Student: Which surface of the target does this nanobody cover? The target is a periplasmic protein from Campylobacterota, possibly just one domain of it.

Target sequence: MKIKYLYILLLAPLLSFAELNIEKVNEALSSIESDKKLSYFSNNKSLMTKLKITKTDSIKKADILLFPKNKSSKKIIIVDSYSELKKDKKSIGAIYVKKGRTQIMFVDERLKKNGLRISNSKYRINECNLNPICFLNLTK

Starting nanobody: DVQLVESGGGLVQPGGSLRLSCAASESISDILFVAWYRQGPGEQRELVAVIGMDGDAAYADSVKGRFTISRDNAKNMVYLLMSNLRPEDTAVYYCNRGFGSPWGQGTQVTVSS

Tutor: It covers a largely hydrophobic helical patch, including the target's Pro132, Ile133, Phe135 and Leu136, and extends toward Tyr82, Lys86 and strands bearing Lys98, Arg101, Gln103 and Met105. Numbering is sequential along each chain, not by an antibody scheme. All structures and binding changes here are computed, and none is confirmed by measurement.

Student: The first trial is Gly98→Glu in the binder's CDR3, where glycine only grazes the target's Phe135. What happens?

Tutor: Predicted affinity is higher, so this becomes the working design. Glu98 lightly touches the target's Asn129. A polar side chain may suit that amide neighbor, though so faint a contact hardly explains the gain.

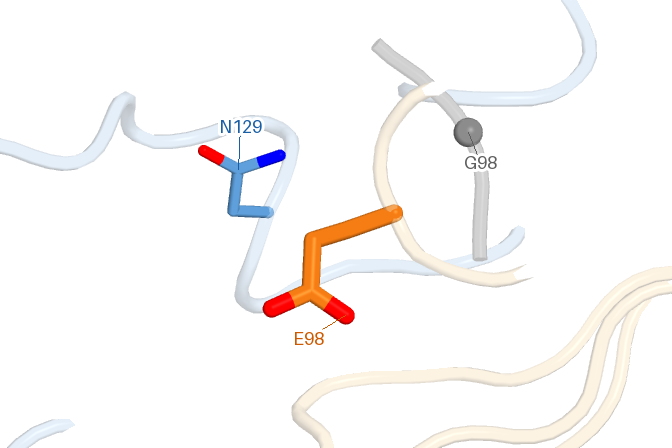
Gly98→Glu near Asn129, with the old binder laid onto the new pose; close-ups show the old side chain gray, the new one orange and target residues blue. In every panel, a dashed line is a polar contact in that particular model; some don't hold up in repeat predictions, and the text doesn't count them.

Student: Leu32 in CDR1 rests against the target's Tyr82, Met105, Ile125 and Asn129. How does Leu32→Asn fare?

Tutor: It is predicted to be severely damaging, and Leu32 stays. No reliable binding arrangement emerges. Asparagine is close in size but polar, and these mostly greasy neighbors probably cannot repay the cost of stripping water from its amide.

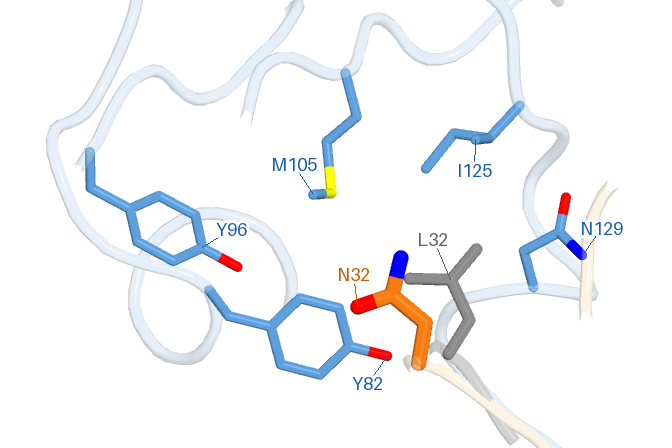
Leu32→Asn with the target's Tyr82, Tyr96, Met105, Ile125 and Asn129.

Student: What about Gly100→Lys, at a CDR3 position with no lasting target contact?

Tutor: The modelled interaction gets weaker, so glycine is kept. The lysine finds no partner either, and the binder's Ser29 loses its contact with the target's Lys98. Altered loop shape could be responsible, but the cause is unclear.

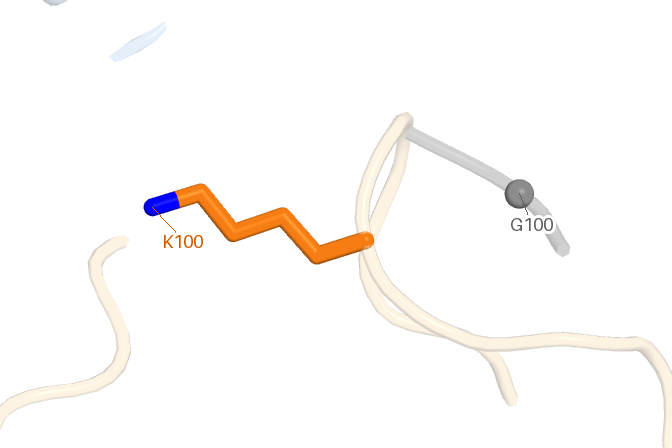
Gly100→Lys, with the old binder laid onto the new pose and no target residue close enough to draw.

Student: Ala58 in CDR2 sits against the target's Pro132, Ile133 and Leu136. What does Ala58→Asn do?

Tutor: The variant is expected to be a much weaker binder and is dropped. Its placement on the target is uncertain. Alanine's methyl group seems to fit snugly among those nonpolar residues, with little room for anything larger.

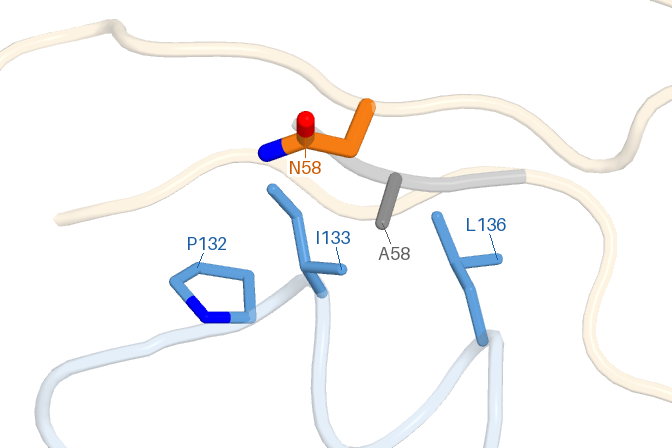
Ala58→Asn with the target's Pro132, Ile133 and Leu136.

Student: Next, Asp30→Tyr comes with Ala58→Ser. Asp30 in CDR1 forms a salt bridge with the target's Arg101 and a hydrogen bond to Gln103, while Ala58 has the same nonpolar neighbors.

Tutor: The pair is computed to be strongly unfavorable, and neither edit is kept. There is no dependable pose to inspect. Tyrosine trades a charge for a bulky ring, and serine brings a hydroxyl to a hydrophobic patch; either could be responsible.

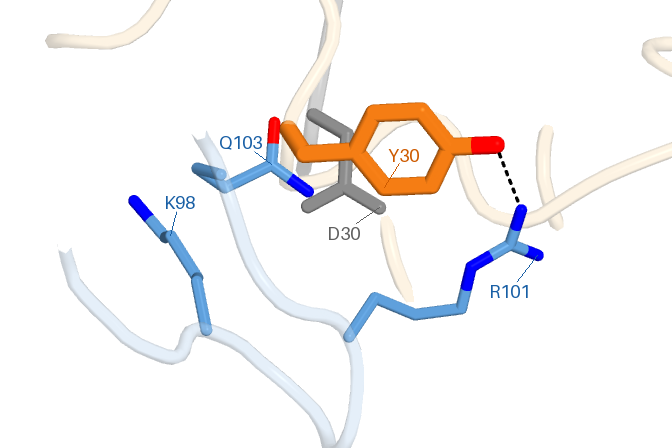
Asp30→Tyr with the target's Lys98, Arg101 and Gln103.

Student: And Asp30→Glu alone, at that same contact with Arg101 and Gln103?

Tutor: It is predicted to be tolerated, with no clear gain, so the working design stands. Glu30 keeps the salt bridge and lies against Gln103 without the hydrogen bond, while the binder's Ser29 loses touch with the target's Lys98. This polar region appears to accommodate the extra length.

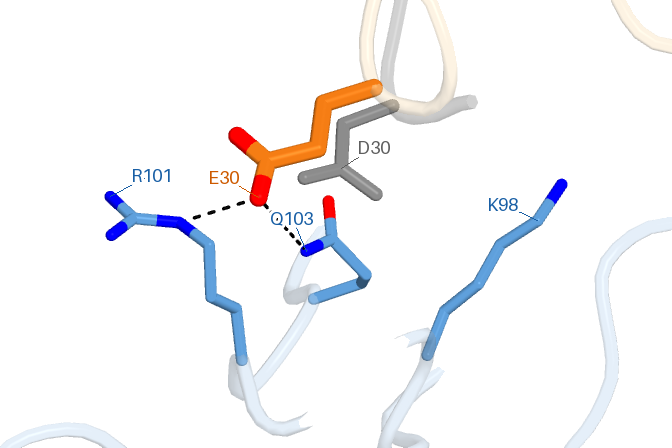
Asp30→Glu with the target's Lys98, Arg101 and Gln103.

Student: Now Asp30→Asn is paired with Phe99→Gly. Asp30 still meets Arg101 and Gln103. The binder's Phe99, in CDR3, touched the helical patch at the start but has no steady contact in the working design.

Tutor: Together they are predicted to be advantageous, and both are carried forward. Asn30 hydrogen-bonds to the backbone of the target's Lys98 and rests against Lys98 and Gln103. The binder's Glu26 now forms a salt bridge with Arg101, while Gly99 has no steady contact. Rearranged polar contacts may help, as may removing an idle ring, but neither edit can be credited alone.

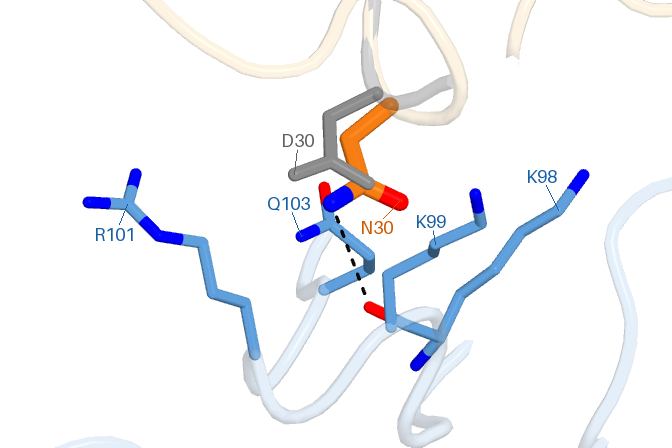
Asp30→Asn with the target's Lys98, Lys99, Arg101 and Gln103.

Student: What of Phe33→Gly with Met53→Thr? Phe33 in CDR1 lies on the target's Asn129 and Phe135, and Met53 in CDR2 on Tyr82.

Tutor: Predicted affinity is far lower, so both are discarded. The variant has no convincing pose. Both edits remove nonpolar surface, which plausibly leaves gaps, though their shares cannot be separated.

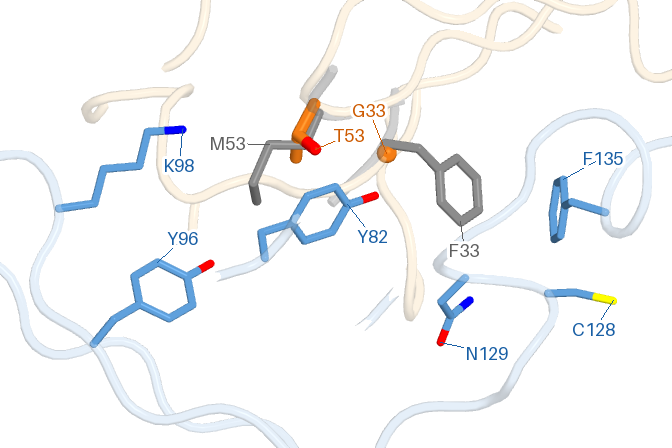
Phe33→Gly and Met53→Thr, laid onto the earlier design's pose, with target residues including Tyr82, Asn129 and Phe135.

Student: In CDR1, Ser29→Ala comes with Leu32→Trp. Ser29 touches the target's Lys99, and Leu32 sits against Tyr82, Met105 and Ile125.

Tutor: The modelled interaction gets much weaker, and the working design is unchanged. No trustworthy complex is predicted. Tryptophan may overfill the space that leucine occupies, but losing the serine hydroxyl could also contribute.

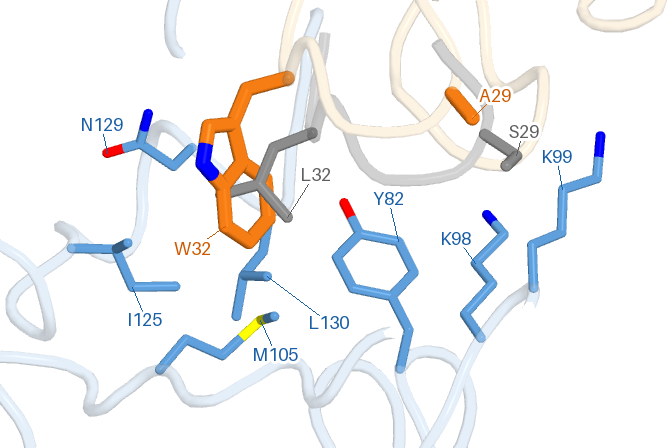
Leu32→Trp and Ser29→Ala with target residues including Tyr82, Lys99, Met105 and Ile125.

Student: Glu26 in CDR1 holds the salt bridge to the target's Arg101. What follows from Glu26→Pro?

Tutor: Predicted affinity is about the same, and Glu26 is retained. Proline only brushes Arg101, and the binder's Asn30 loses its hydrogen bond to the target's Lys98 backbone. Those polar links seem to add little overall, perhaps because water competes for them.

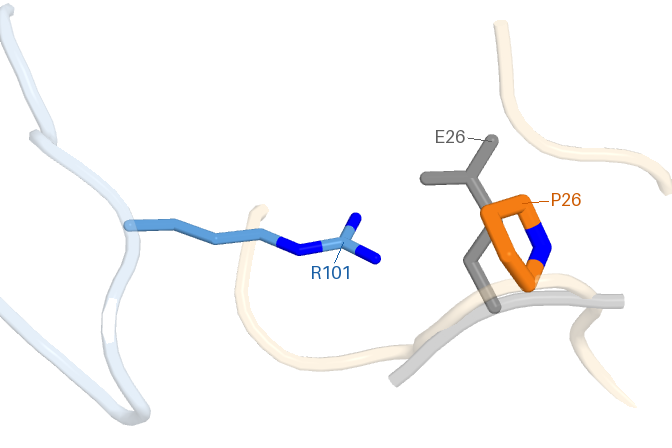
Glu26→Pro with the target's Arg101.

Student: How about Ala58→Val, where alanine meets the target's Pro132, Ile133 and Leu136?

Tutor: That is computed to be highly unfavorable, so alanine stays. Again the binder cannot be placed reliably. Valine is nonpolar yet fares badly, like asparagine, which suggests that size is the main limit here.

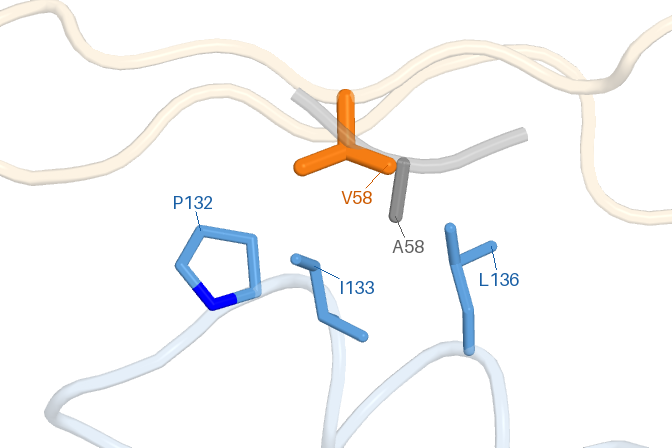
Ala58→Val with the target's Pro132, Ile133 and Leu136.

Student: Ser29→Asp is combined with Val50→Trp. Ser29 touches the target's Lys99, and Val50 in CDR2 lies on Pro132 and Phe135.

Tutor: This variant is expected to be a far weaker binder and is set aside. The pose shifts: Trp50 meets Lys86 and Pro132, and Asp29 has no stable contact. The binder's Tyr37 gains contact with Phe135, but its Leu47 leaves the target's Thr139, and the Glu26 salt bridge and Asn30 hydrogen bond disappear. The large ring may push the binder aside, although the aspartate's role is unresolved.

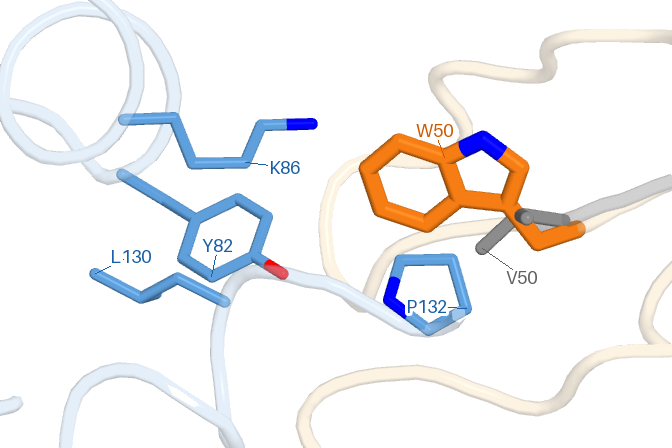
Val50→Trp, with the old binder laid onto the new pose, beside the target's Tyr82, Lys86, Leu130 and Pro132.

Student: Ala57 in CDR2 just grazes the target's Pro132. What is predicted for Ala57→Leu?

Tutor: Predicted affinity is lower, and the edit is not kept. Leucine makes only glancing contact with Pro132 and Ile133. It apparently adds bulk without useful packing, though these contacts do not account for the loss.

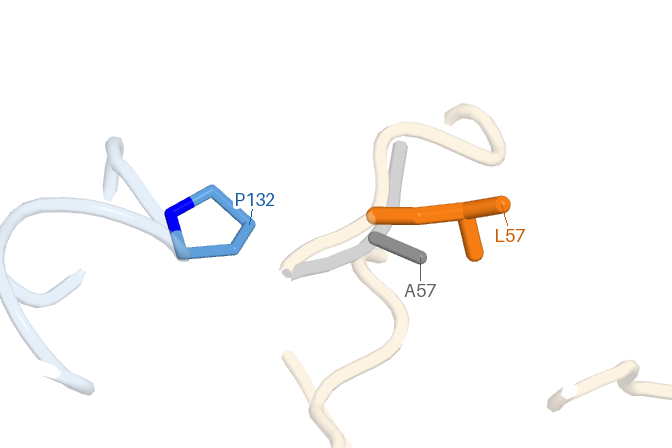
Ala57→Leu with the target's Pro132.

Student: And Ile51→Phe? That CDR2 isoleucine also scarcely reaches the target's Pro132.

Tutor: It is predicted to be very damaging, so Ile51 remains. No credible pose results. This position usually faces into a nanobody's own core, so a ring might distort CDR2 and displace the neighbors that do touch the target.

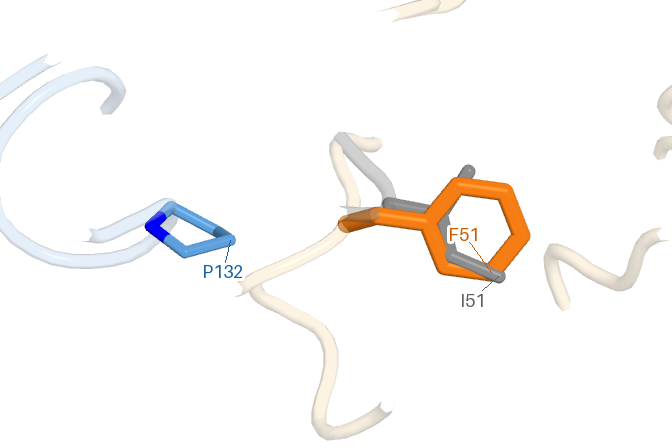
Ile51→Phe, laid onto the earlier design's pose, with the target's Pro132.

Student: What does Phe33→Leu do, where the ring lies against the target's Asn129 and Phe135?

Tutor: Predicted affinity is much higher, and this becomes the working design. Leu33 keeps both contacts and adds Pro132. A smaller, branched hydrophobic side chain probably nestles into the helical surface better than a flat ring.

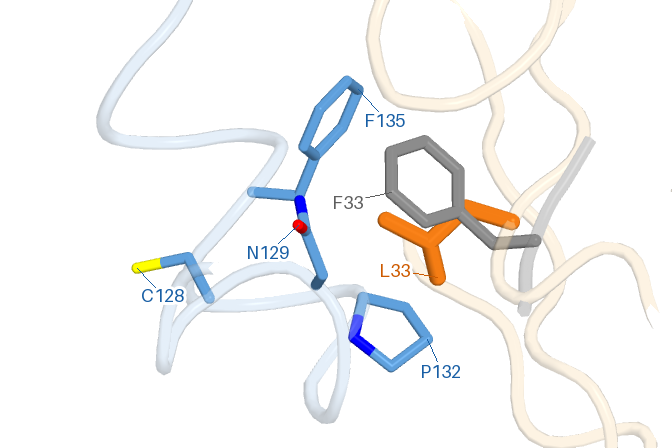
Phe33→Leu with the target's Cys128, Asn129, Pro132 and Phe135.

Student: The binder's Ser101 in CDR3 has no persistent target contact. How does Ser101→Leu compare?

Tutor: The modelled interaction is essentially unchanged, and serine is kept. Leucine makes no steady contact either, so its added hydrophobic surface presumably has nothing to work on.

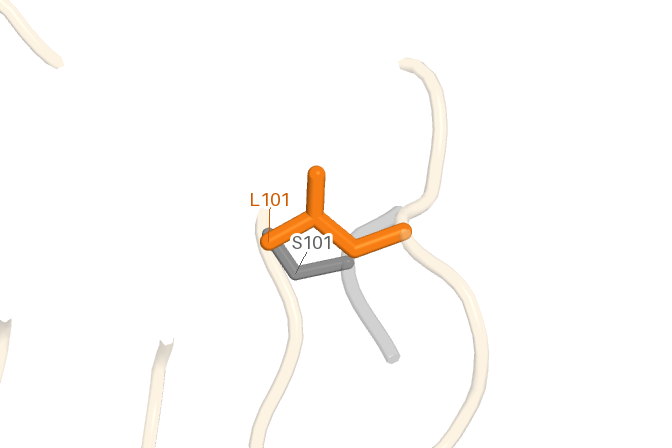
Ser101→Leu, with no target residue close enough to draw.

Student: Consider Leu33→Asn with Asp56→Lys. Leu33 touches the target's Asn129, Pro132 and Phe135, while Asp56 in CDR2 forms a salt bridge with Lys86 and touches Pro132.

Tutor: A much weaker binder is expected, and both edits are rejected. The prediction settles on no reliable pose. One edit puts an amide in a hydrophobic site and the other puts a positive charge beside Lys86, so either or both could be costly.

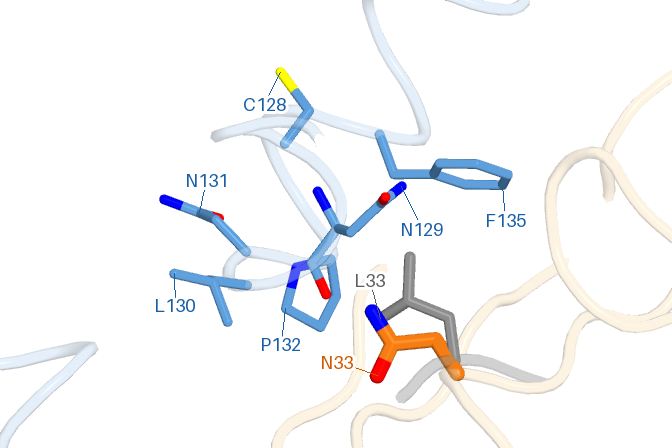
Leu33→Asn, laid onto the earlier design's pose, with target residues including Asn129, Pro132 and Phe135.

Student: Met53 in CDR2 rests on the target's Tyr82. What happens with Met53→Trp?

Tutor: The edit is computed to be unfavorable, so methionine stays. Trp53 still touches Tyr82 and also reaches the target's Lys98. Extra contact need not mean a better fit, and flexible methionine may conform to this surface more easily than a rigid ring.

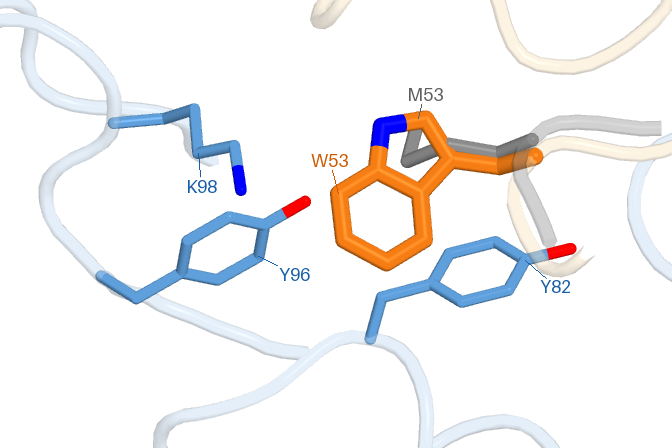
Met53→Trp with the target's Tyr82, Tyr96 and Lys98.

Student: Which design is best overall?

Tutor: The one carrying Asp30→Asn, Phe33→Leu, Gly98→Glu and Phe99→Gly. Its predicted affinity is far higher than the starting design's, and its interface is modelled with confidence.

Final sequence: DVQLVESGGGLVQPGGSLRLSCAASESISNILLVAWYRQGPGEQRELVAVIGMDGDAAYADSVKGRFTISRDNAKNMVYLLMSNLRPEDTAVYYCNREGGSPWGQGTQVTVSS

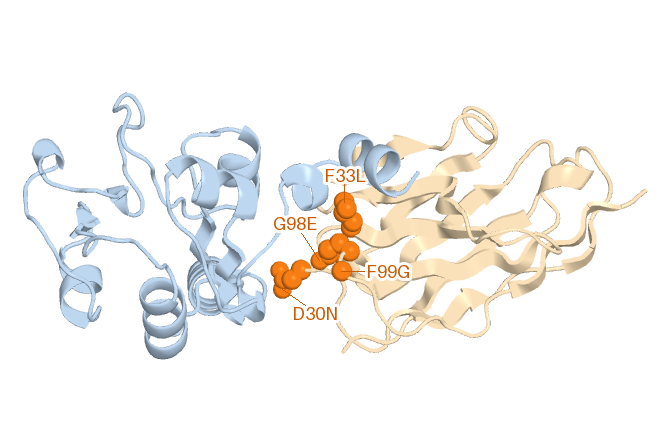
The whole final complex, with the target pale blue, the binder pale orange and side chains that differ from the start as orange spheres.

Student: So what does this target want from a binder?

Tutor: The predictions favor closely fitted, modestly sized hydrophobic side chains. Around the target's Pro132, Phe135 and Leu136, the binder uses Leu33, Val50, the framework residue Leu47 and a very small residue, Ala58. Its Leu32 covers the target's Tyr82, Met105 and Ile125, and flexible Met53 also rests on Tyr82.

Polar residues complete the interface. The binder's Asp54 and Asp56 pair with the target's Lys86, though neither is varied alone. Its Ser29 contacts the target's Lys98 and Lys99, Asn30 meets Gln103, and Glu98 meets Asn129. A salt bridge to the target's Arg101 appears dispensable.

The predictions disfavor extra bulk at binder positions 51, 53, 57 and 58, a polar residue at 32 and lysine at 100. With less certainty, because the edits come in pairs, they also argue against tryptophan at 32 or 50 and glycine or asparagine at 33.